# Side-chain swaps in a minibinder for an elongation factor Tu-type domain

The target is an elongation factor Tu-type domain-containing protein from Thermococci, possibly just one domain of it. The site is a surface of β-strands rich in small and hydrophobic residues, bordered by loops carrying charged ones.

Target sequence: MGILDRLFGRGRNGGDVQIVSRKPAGRFQVVGVTYVLGKQVLGGVVLEGVIYPGYKLKGGGIALVREIHIRNRKVDFVVEHDEAALILEGTLKVKEGEVIEVYQS

Starting binder, 79 residues: SRAHQEAIEASVRRALRAAWTRRLLGYPDEQLERELAAGLRAAYRRLGMTEAERERYSPARMWPVLQEILAADRRRMGQ

All structures and changes in binding described here are predicted, and none has been measured. Each mutant is made from and compared with the reference, meaning the best design so far.

## Arg22Leu

Problem: Binder Arg22, in helix 1, hydrogen-bonds to target Thr34 and the backbone of Tyr35. Does Arg22Leu improve binding to the target?

Solution: Yes, predicted binding improves, and the swap is kept. Leu22 gives up the hydrogen bonds and rests against Thr34. Nonpolar contact with the threonine may be worth more than polar bonds that compete with water.

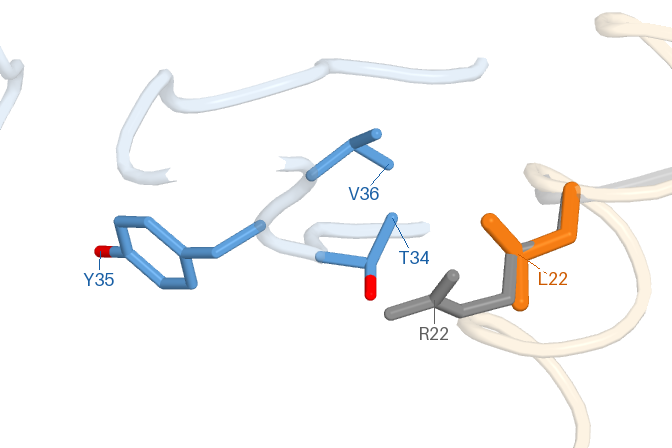
Arg22Leu is shown near target Thr34, Tyr35 and Val36, with the old side chain gray, the new one orange and target residues blue. Each close-up shows one of several predicted models, with close polar atoms joined by dashes; the text follows the consensus of the predictions, so the two can differ.

## Gly26Leu

Problem: Binder Gly26, in the loop after helix 1, grazes target Asn72. Does Gly26Leu do anything to binding at all?

Solution: Yes, it greatly weakens predicted binding, so glycine stays. The mutant cannot be placed reliably on the target. Leucine may crowd the neighboring target loop, or the binder's turn may need glycine's backbone freedom.

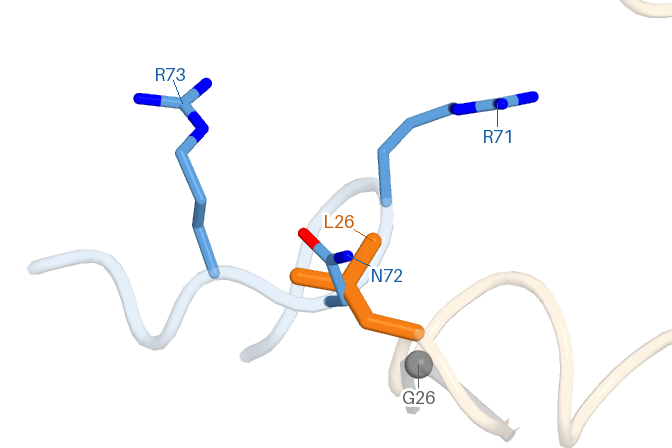
Gly26Leu is overlaid on the reference pose beside target Arg71, Asn72 and Arg73.

## Tyr27Trp

Problem: Binder Tyr27, in the same loop, only brushes target Val36. Is it correct to say that Tyr27Trp outperforms the reference?

Solution: Incorrect; predicted binding is on par, and tyrosine stays. Trp27 lies against Val36, and binder Met77 gains contact with target Glu83, but these additions apparently count for little.

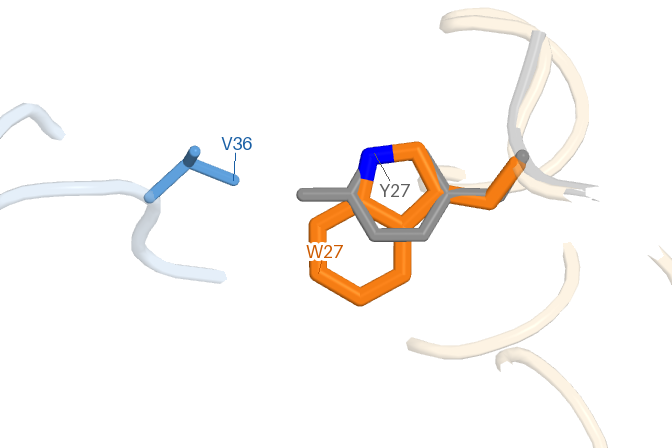
Tyr27Trp is shown with target Val36.

## Leu24Ala

Problem: Binder Leu24, in helix 1, sits against target Ala84 and Ala85 and shares a backbone hydrogen bond with Asn72. Would Leu24Ala bind more weakly than the reference, or more strongly?

Solution: Much more weakly, the prediction says, and the swap is dropped. No dependable binding pose emerges. Alanine is probably too short to fill the space over the target's small side chains.

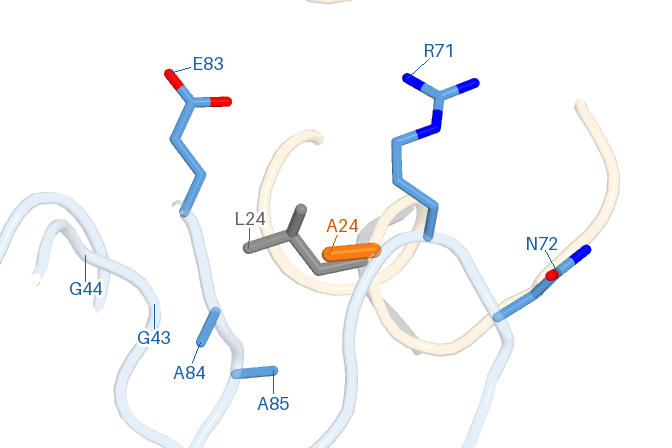
Leu24Ala is overlaid on the reference pose near target Gly43, Gly44, Asn72, Ala84 and Ala85.

## Leu24Gln

Problem: Glutamine is closer in size to binder Leu24, which covers target Ala84 and Ala85. Does Leu24Gln improve binding?

Solution: No, it makes predicted binding far worse, and leucine stays. The mutant's position on the target is uncertain. Size alone seems insufficient, perhaps because a polar amide is costly to bury against alanines.

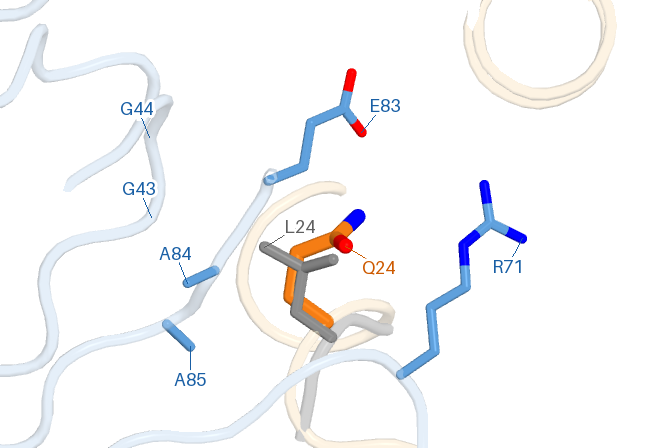
Leu24Gln is shown with target Gly43, Gly44, Arg71, Glu83, Ala84 and Ala85.

## Asp73Asn/Gln79Met

Problem: Binder Asp73, in helix 4, holds its negative charge near that of target Glu83, while the binder's terminal Gln79 has no stable contact. Does Asp73Asn/Gln79Met do anything to binding?

Solution: Not really; the pair is predicted to be neutral and is not kept. Asn73 skims Glu83, Met79 finds no partner, and binder Met77 gains contact with Glu83. Removing the repulsion seems insufficient, although the two swaps could offset each other.

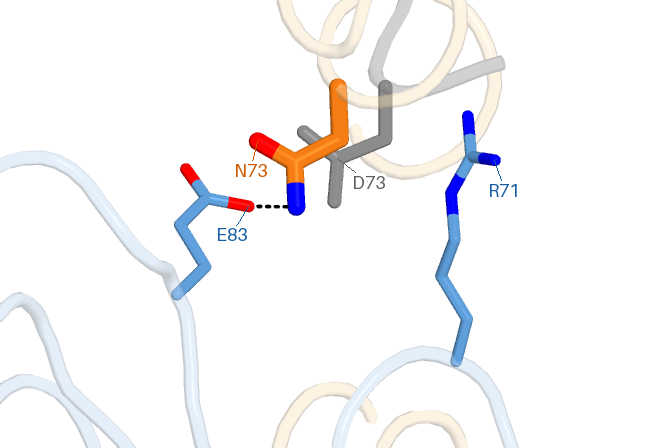
Asp73Asn is shown beside target Arg71 and Glu83.

## Leu24Glu/Leu25Phe

Problem: Binder Leu24 covers target Ala84 and Ala85, and its helix neighbor Leu25 nestles among target Val41, His69, Ala85 and Ile87. Is it correct to say that Leu24Glu/Leu25Phe outperforms the reference?

Solution: Incorrect; it is predicted to underperform badly and is discarded. No trustworthy pose is found. A buried charge at 24, an oversized ring at 25, or both could be responsible.

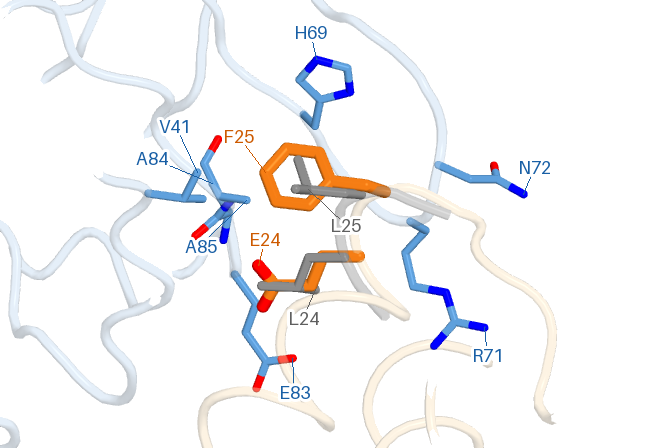
Leu24Glu/Leu25Phe is overlaid on the reference pose near target Val41, His69, Glu83, Ala84 and Ala85.

## Gln79Leu

Problem: Binder Gln79 ends the chain with no lasting target contact. Would Gln79Leu bind more weakly than the reference, or more strongly?

Solution: Probably neither; the predictions are roughly equal, and glutamine stays. Leu79 also finds no steady partner, so its hydrophobic surface presumably goes unused.

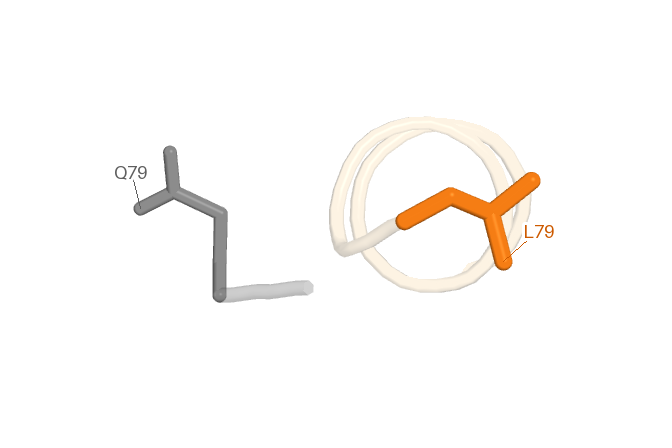
Gln79Leu is shown with the earlier binder overlaid on the new pose and no target residue close enough to draw.

## Arg74Ala

Problem: Binder Arg74, in helix 4, makes no consistent contact with the target. Does Arg74Ala improve binding?

Solution: Yes, predicted binding improves, and Ala74 joins Leu22 in the reference. Alanine makes no steady contact either, so contacts do not explain the gain. Less long-range repulsion from target Arg71 is one possibility.

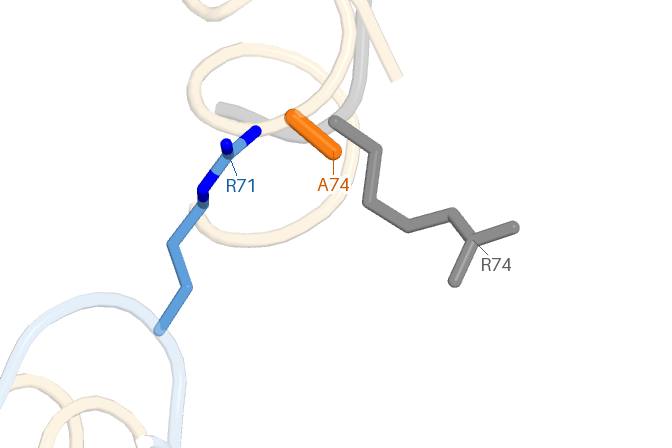
Arg74Ala is shown with target Arg71.

## Arg17Ala/Asp73Ser

Problem: Binder Arg17, in helix 1, lies against target Val31 and Glu96, while binder Asp73 still faces the like charge of target Glu83. Does Arg17Ala/Asp73Ser do anything to binding?

Solution: Yes, it greatly strengthens predicted binding, and both swaps are kept. Ala17 touches only Val31, Ser73 hydrogen-bonds to Glu83, and binder Met77 gains contact with target Ile70. A smaller residue may seat helix 1 better while serine turns repulsion into attraction, but this mutant cannot separate the effects.

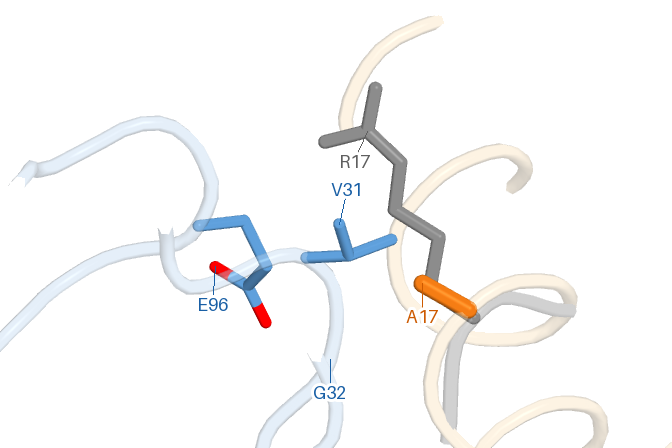
Arg17Ala is shown near target Val31, Gly32 and Glu96.

## Ala43Thr

Problem: Binder Ala43, in helix 2, has no regular partner on the target. Is it correct to say that Ala43Thr outperforms the reference?

Solution: Incorrect; computed performance is on par, and alanine stays. Thr43 also remains off the interface. Binder Arg14 loses its salt bridge to target Glu96, which suggests that this bridge contributes little.

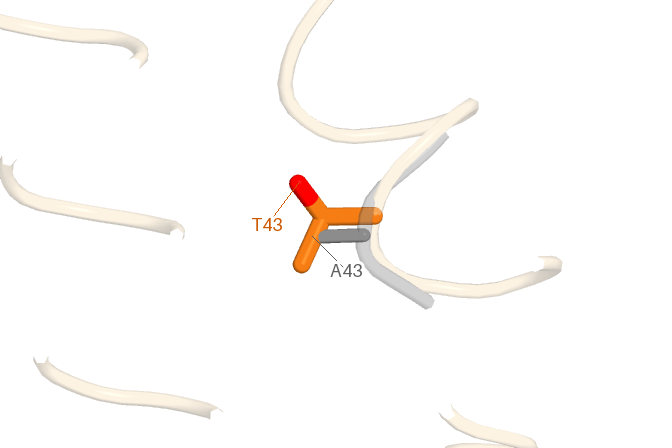
Ala43Thr is shown with no target residue near enough to draw.

## Gln79Asp

Problem: In the current reference, binder Gln79 leans on target Arg71. Would Gln79Asp bind more weakly, or more strongly?

Solution: Probably neither; predicted binding is about equal, and the reference stands. Asp79 keeps the contact and adds a salt bridge to Arg71. At a mobile chain end, such a pairing may barely repay the cost of lost water and motion.

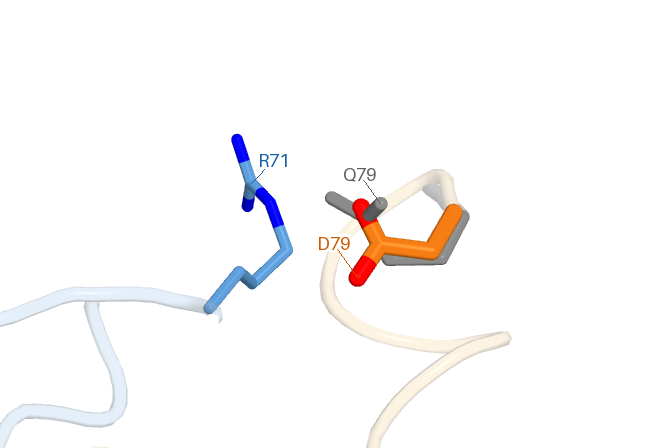
Gln79Asp is shown beside target Arg71.

## Leu24Tyr

Problem: Binder Leu24 now touches target Glu83, Ala84 and Ala85, and its backbone hydrogen-bonds to those of Arg71 and Asn72. Does Leu24Tyr improve binding?

Solution: No, it makes modelled binding far worse and is dropped. Tyr24 retains the packing partners, reaches target Ile70 and hydrogen-bonds to Glu83, but the backbone bonds disappear. The large ring probably pries the two main chains apart.

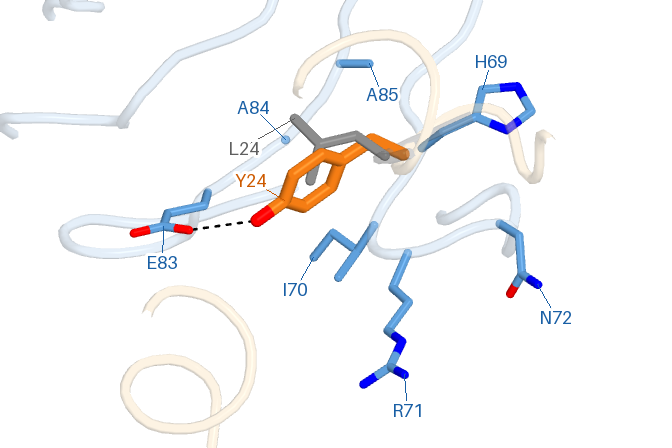
Leu24Tyr is shown among target Ile70, Arg71, Asn72, Glu83, Ala84 and Ala85.

## Leu24Ser

Problem: Binder Leu24 spans target Glu83, Ala84 and Ala85 while bonding to the backbone of Arg71 and Asn72. Does Leu24Ser do anything to binding?

Solution: Yes, it sharply weakens predicted binding, so leucine remains. Ser24 keeps only the Asn72 backbone bond and contact with Ala85. Since smaller, polar and larger replacements all fare poorly, this spot appears to need both leucine's size and its nonpolar character.

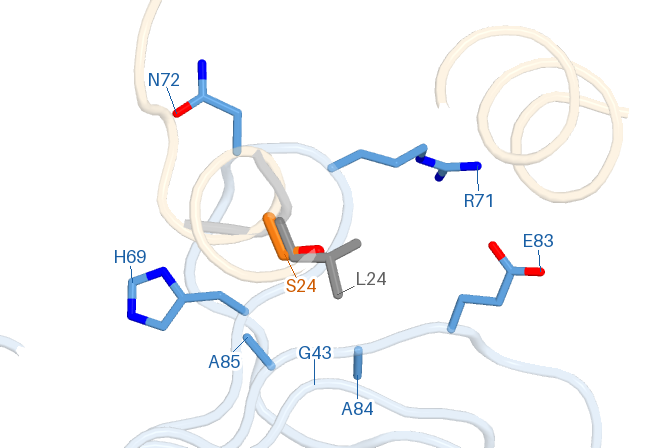
Leu24Ser is shown near target Arg71, Asn72, Glu83, Ala84 and Ala85.

## Arg23Trp

Problem: Binder Arg23, in helix 1, makes only glancing contact with target Arg71 and Asn72. Is it correct to say that Arg23Trp outperforms the reference?

Solution: Correct; it is predicted to bind better and becomes the reference. Trp23 settles against Arg71, and binder Thr21 gains contact with target Val41. A broad aromatic ring likely suits the target's arginine better than another positive charge does.

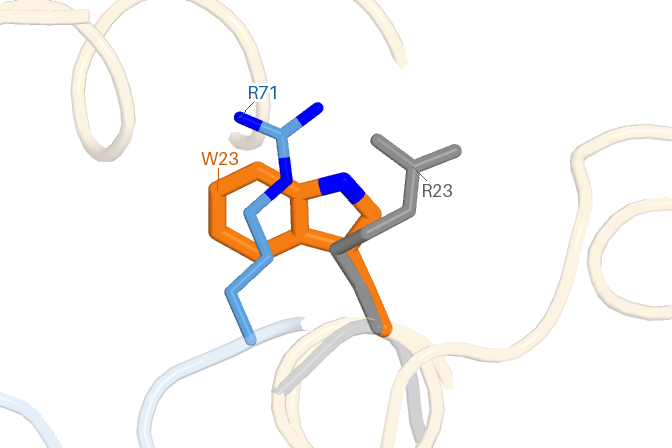
Arg23Trp is shown with target Arg71.

## Ala17Arg

Problem: Binder Ala17 rests on target Val31. Would Ala17Arg, which restores the starting residue, bind more weakly than the reference, or more strongly?

Solution: More weakly, by prediction, so alanine stays. Arg17 touches Val31 and forms a salt bridge with target Glu96, yet confining a long, charged side chain here may cost more than the bridge returns. This reversal indicates that Ala17 helps in its own right.

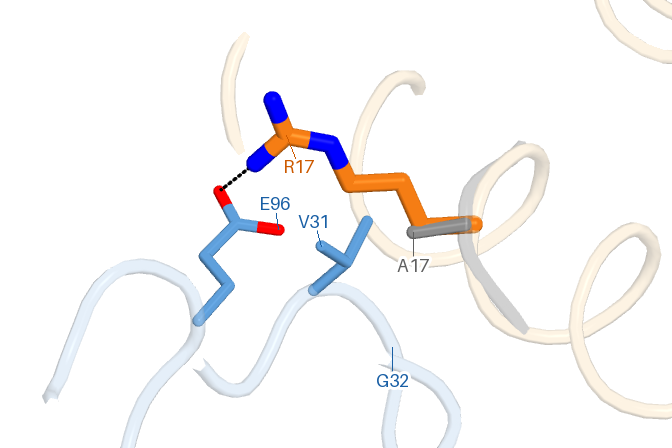
Ala17Arg is shown near target Val31, Gly32 and Glu96.

## Arg61Asn

Problem: Binder Arg61, in helix 4, has no persistent target contact. Does Arg61Asn improve binding?

Solution: No, the prediction is roughly neutral, and the swap is not kept. Asn61 also stays clear of the target. Removing a positive charge from the binder is apparently no general route to improvement.

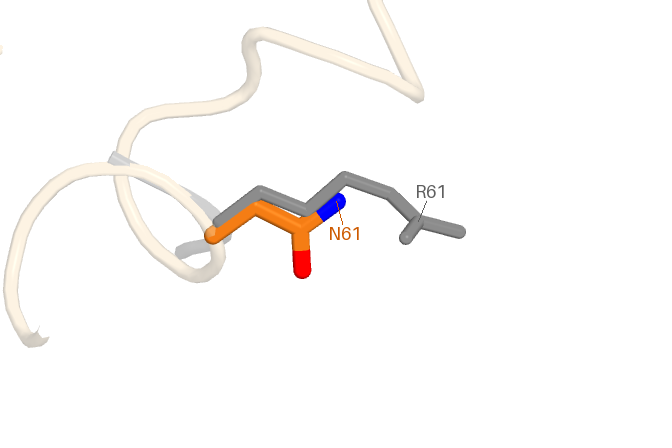
Arg61Asn is shown with no target residue close enough to include.

## Trp20Tyr/Thr21Gln

Problem: In helix 1, binder Trp20 covers target Val31, Gly43, Gly44 and Glu83, and binder Thr21 fits against target Thr34, Val41 and Gly43. Does Trp20Tyr/Thr21Gln do anything to binding?

Solution: Yes, it severely weakens predicted binding, and neither swap is kept. No reliable placement is found. Tyrosine may cover the flat glycine patch less well, or glutamine may overfill threonine's space; either or both could explain the loss.

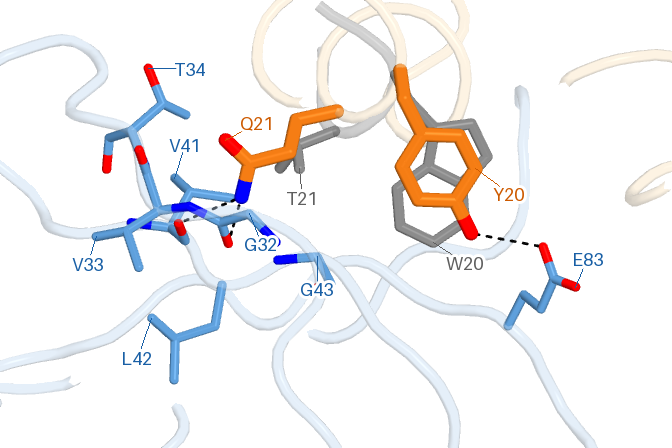
Trp20Tyr/Thr21Gln is shown with target Gly32, Thr34, Val41, Gly43 and Glu83.

## What the target wants from a binder

The best design carries Arg17Ala/Arg22Leu/Arg23Trp/Asp73Ser/Arg74Ala. It is predicted to bind far better than the start, and its interface is modelled with confidence.

Final sequence: SRAHQEAIEASVRRALAAAWTLWLLGYPDEQLERELAAGLRAAYRRLGMTEAERERYSPARMWPVLQEILAASARRMGQ

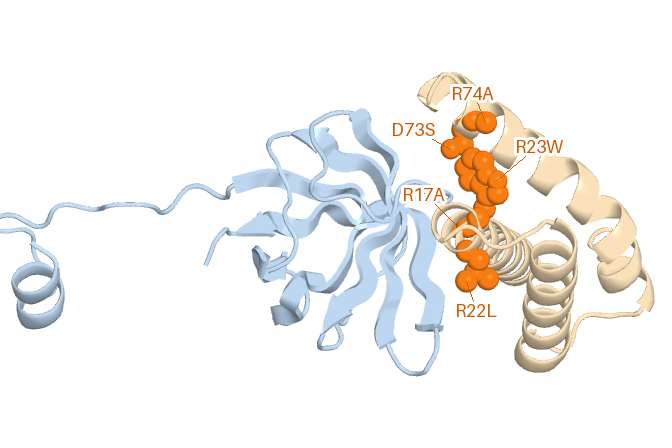
The final complex is shown with the target pale blue, the binder pale orange and side chains that differ from the start as orange spheres.

The predictions favor a largely nonpolar face of helix 1 laid across the target's strands. Binder Trp20 and Thr21 cover the area around target Gly43, while binder Leu24 and Leu25 meet the patch around target Ala85. The evidence is firmest for leucine at 24, since the other three change only in pairs. Around this core, the favored binder residues are a small alanine at 17 against target Val31, leucine at 22 against Thr34, tryptophan at 23 against Arg71, and glycine in the turn at 26.

In helix 4, binder Ser73 and Arg76 offer target Glu83 a hydrogen bond and a salt bridge, and binder Met77 adds packing, though their separate contributions are untested. Alanine is preferred to arginine at 74.

The predictions argue against arginine at binder positions 17, 22 and 23, bulk at 26, and smaller, polar or bulkier residues at 24. The swaps at 27, 43, 61 and 79 make little difference, and an added salt bridge or hydrogen bond does not guarantee better predicted binding.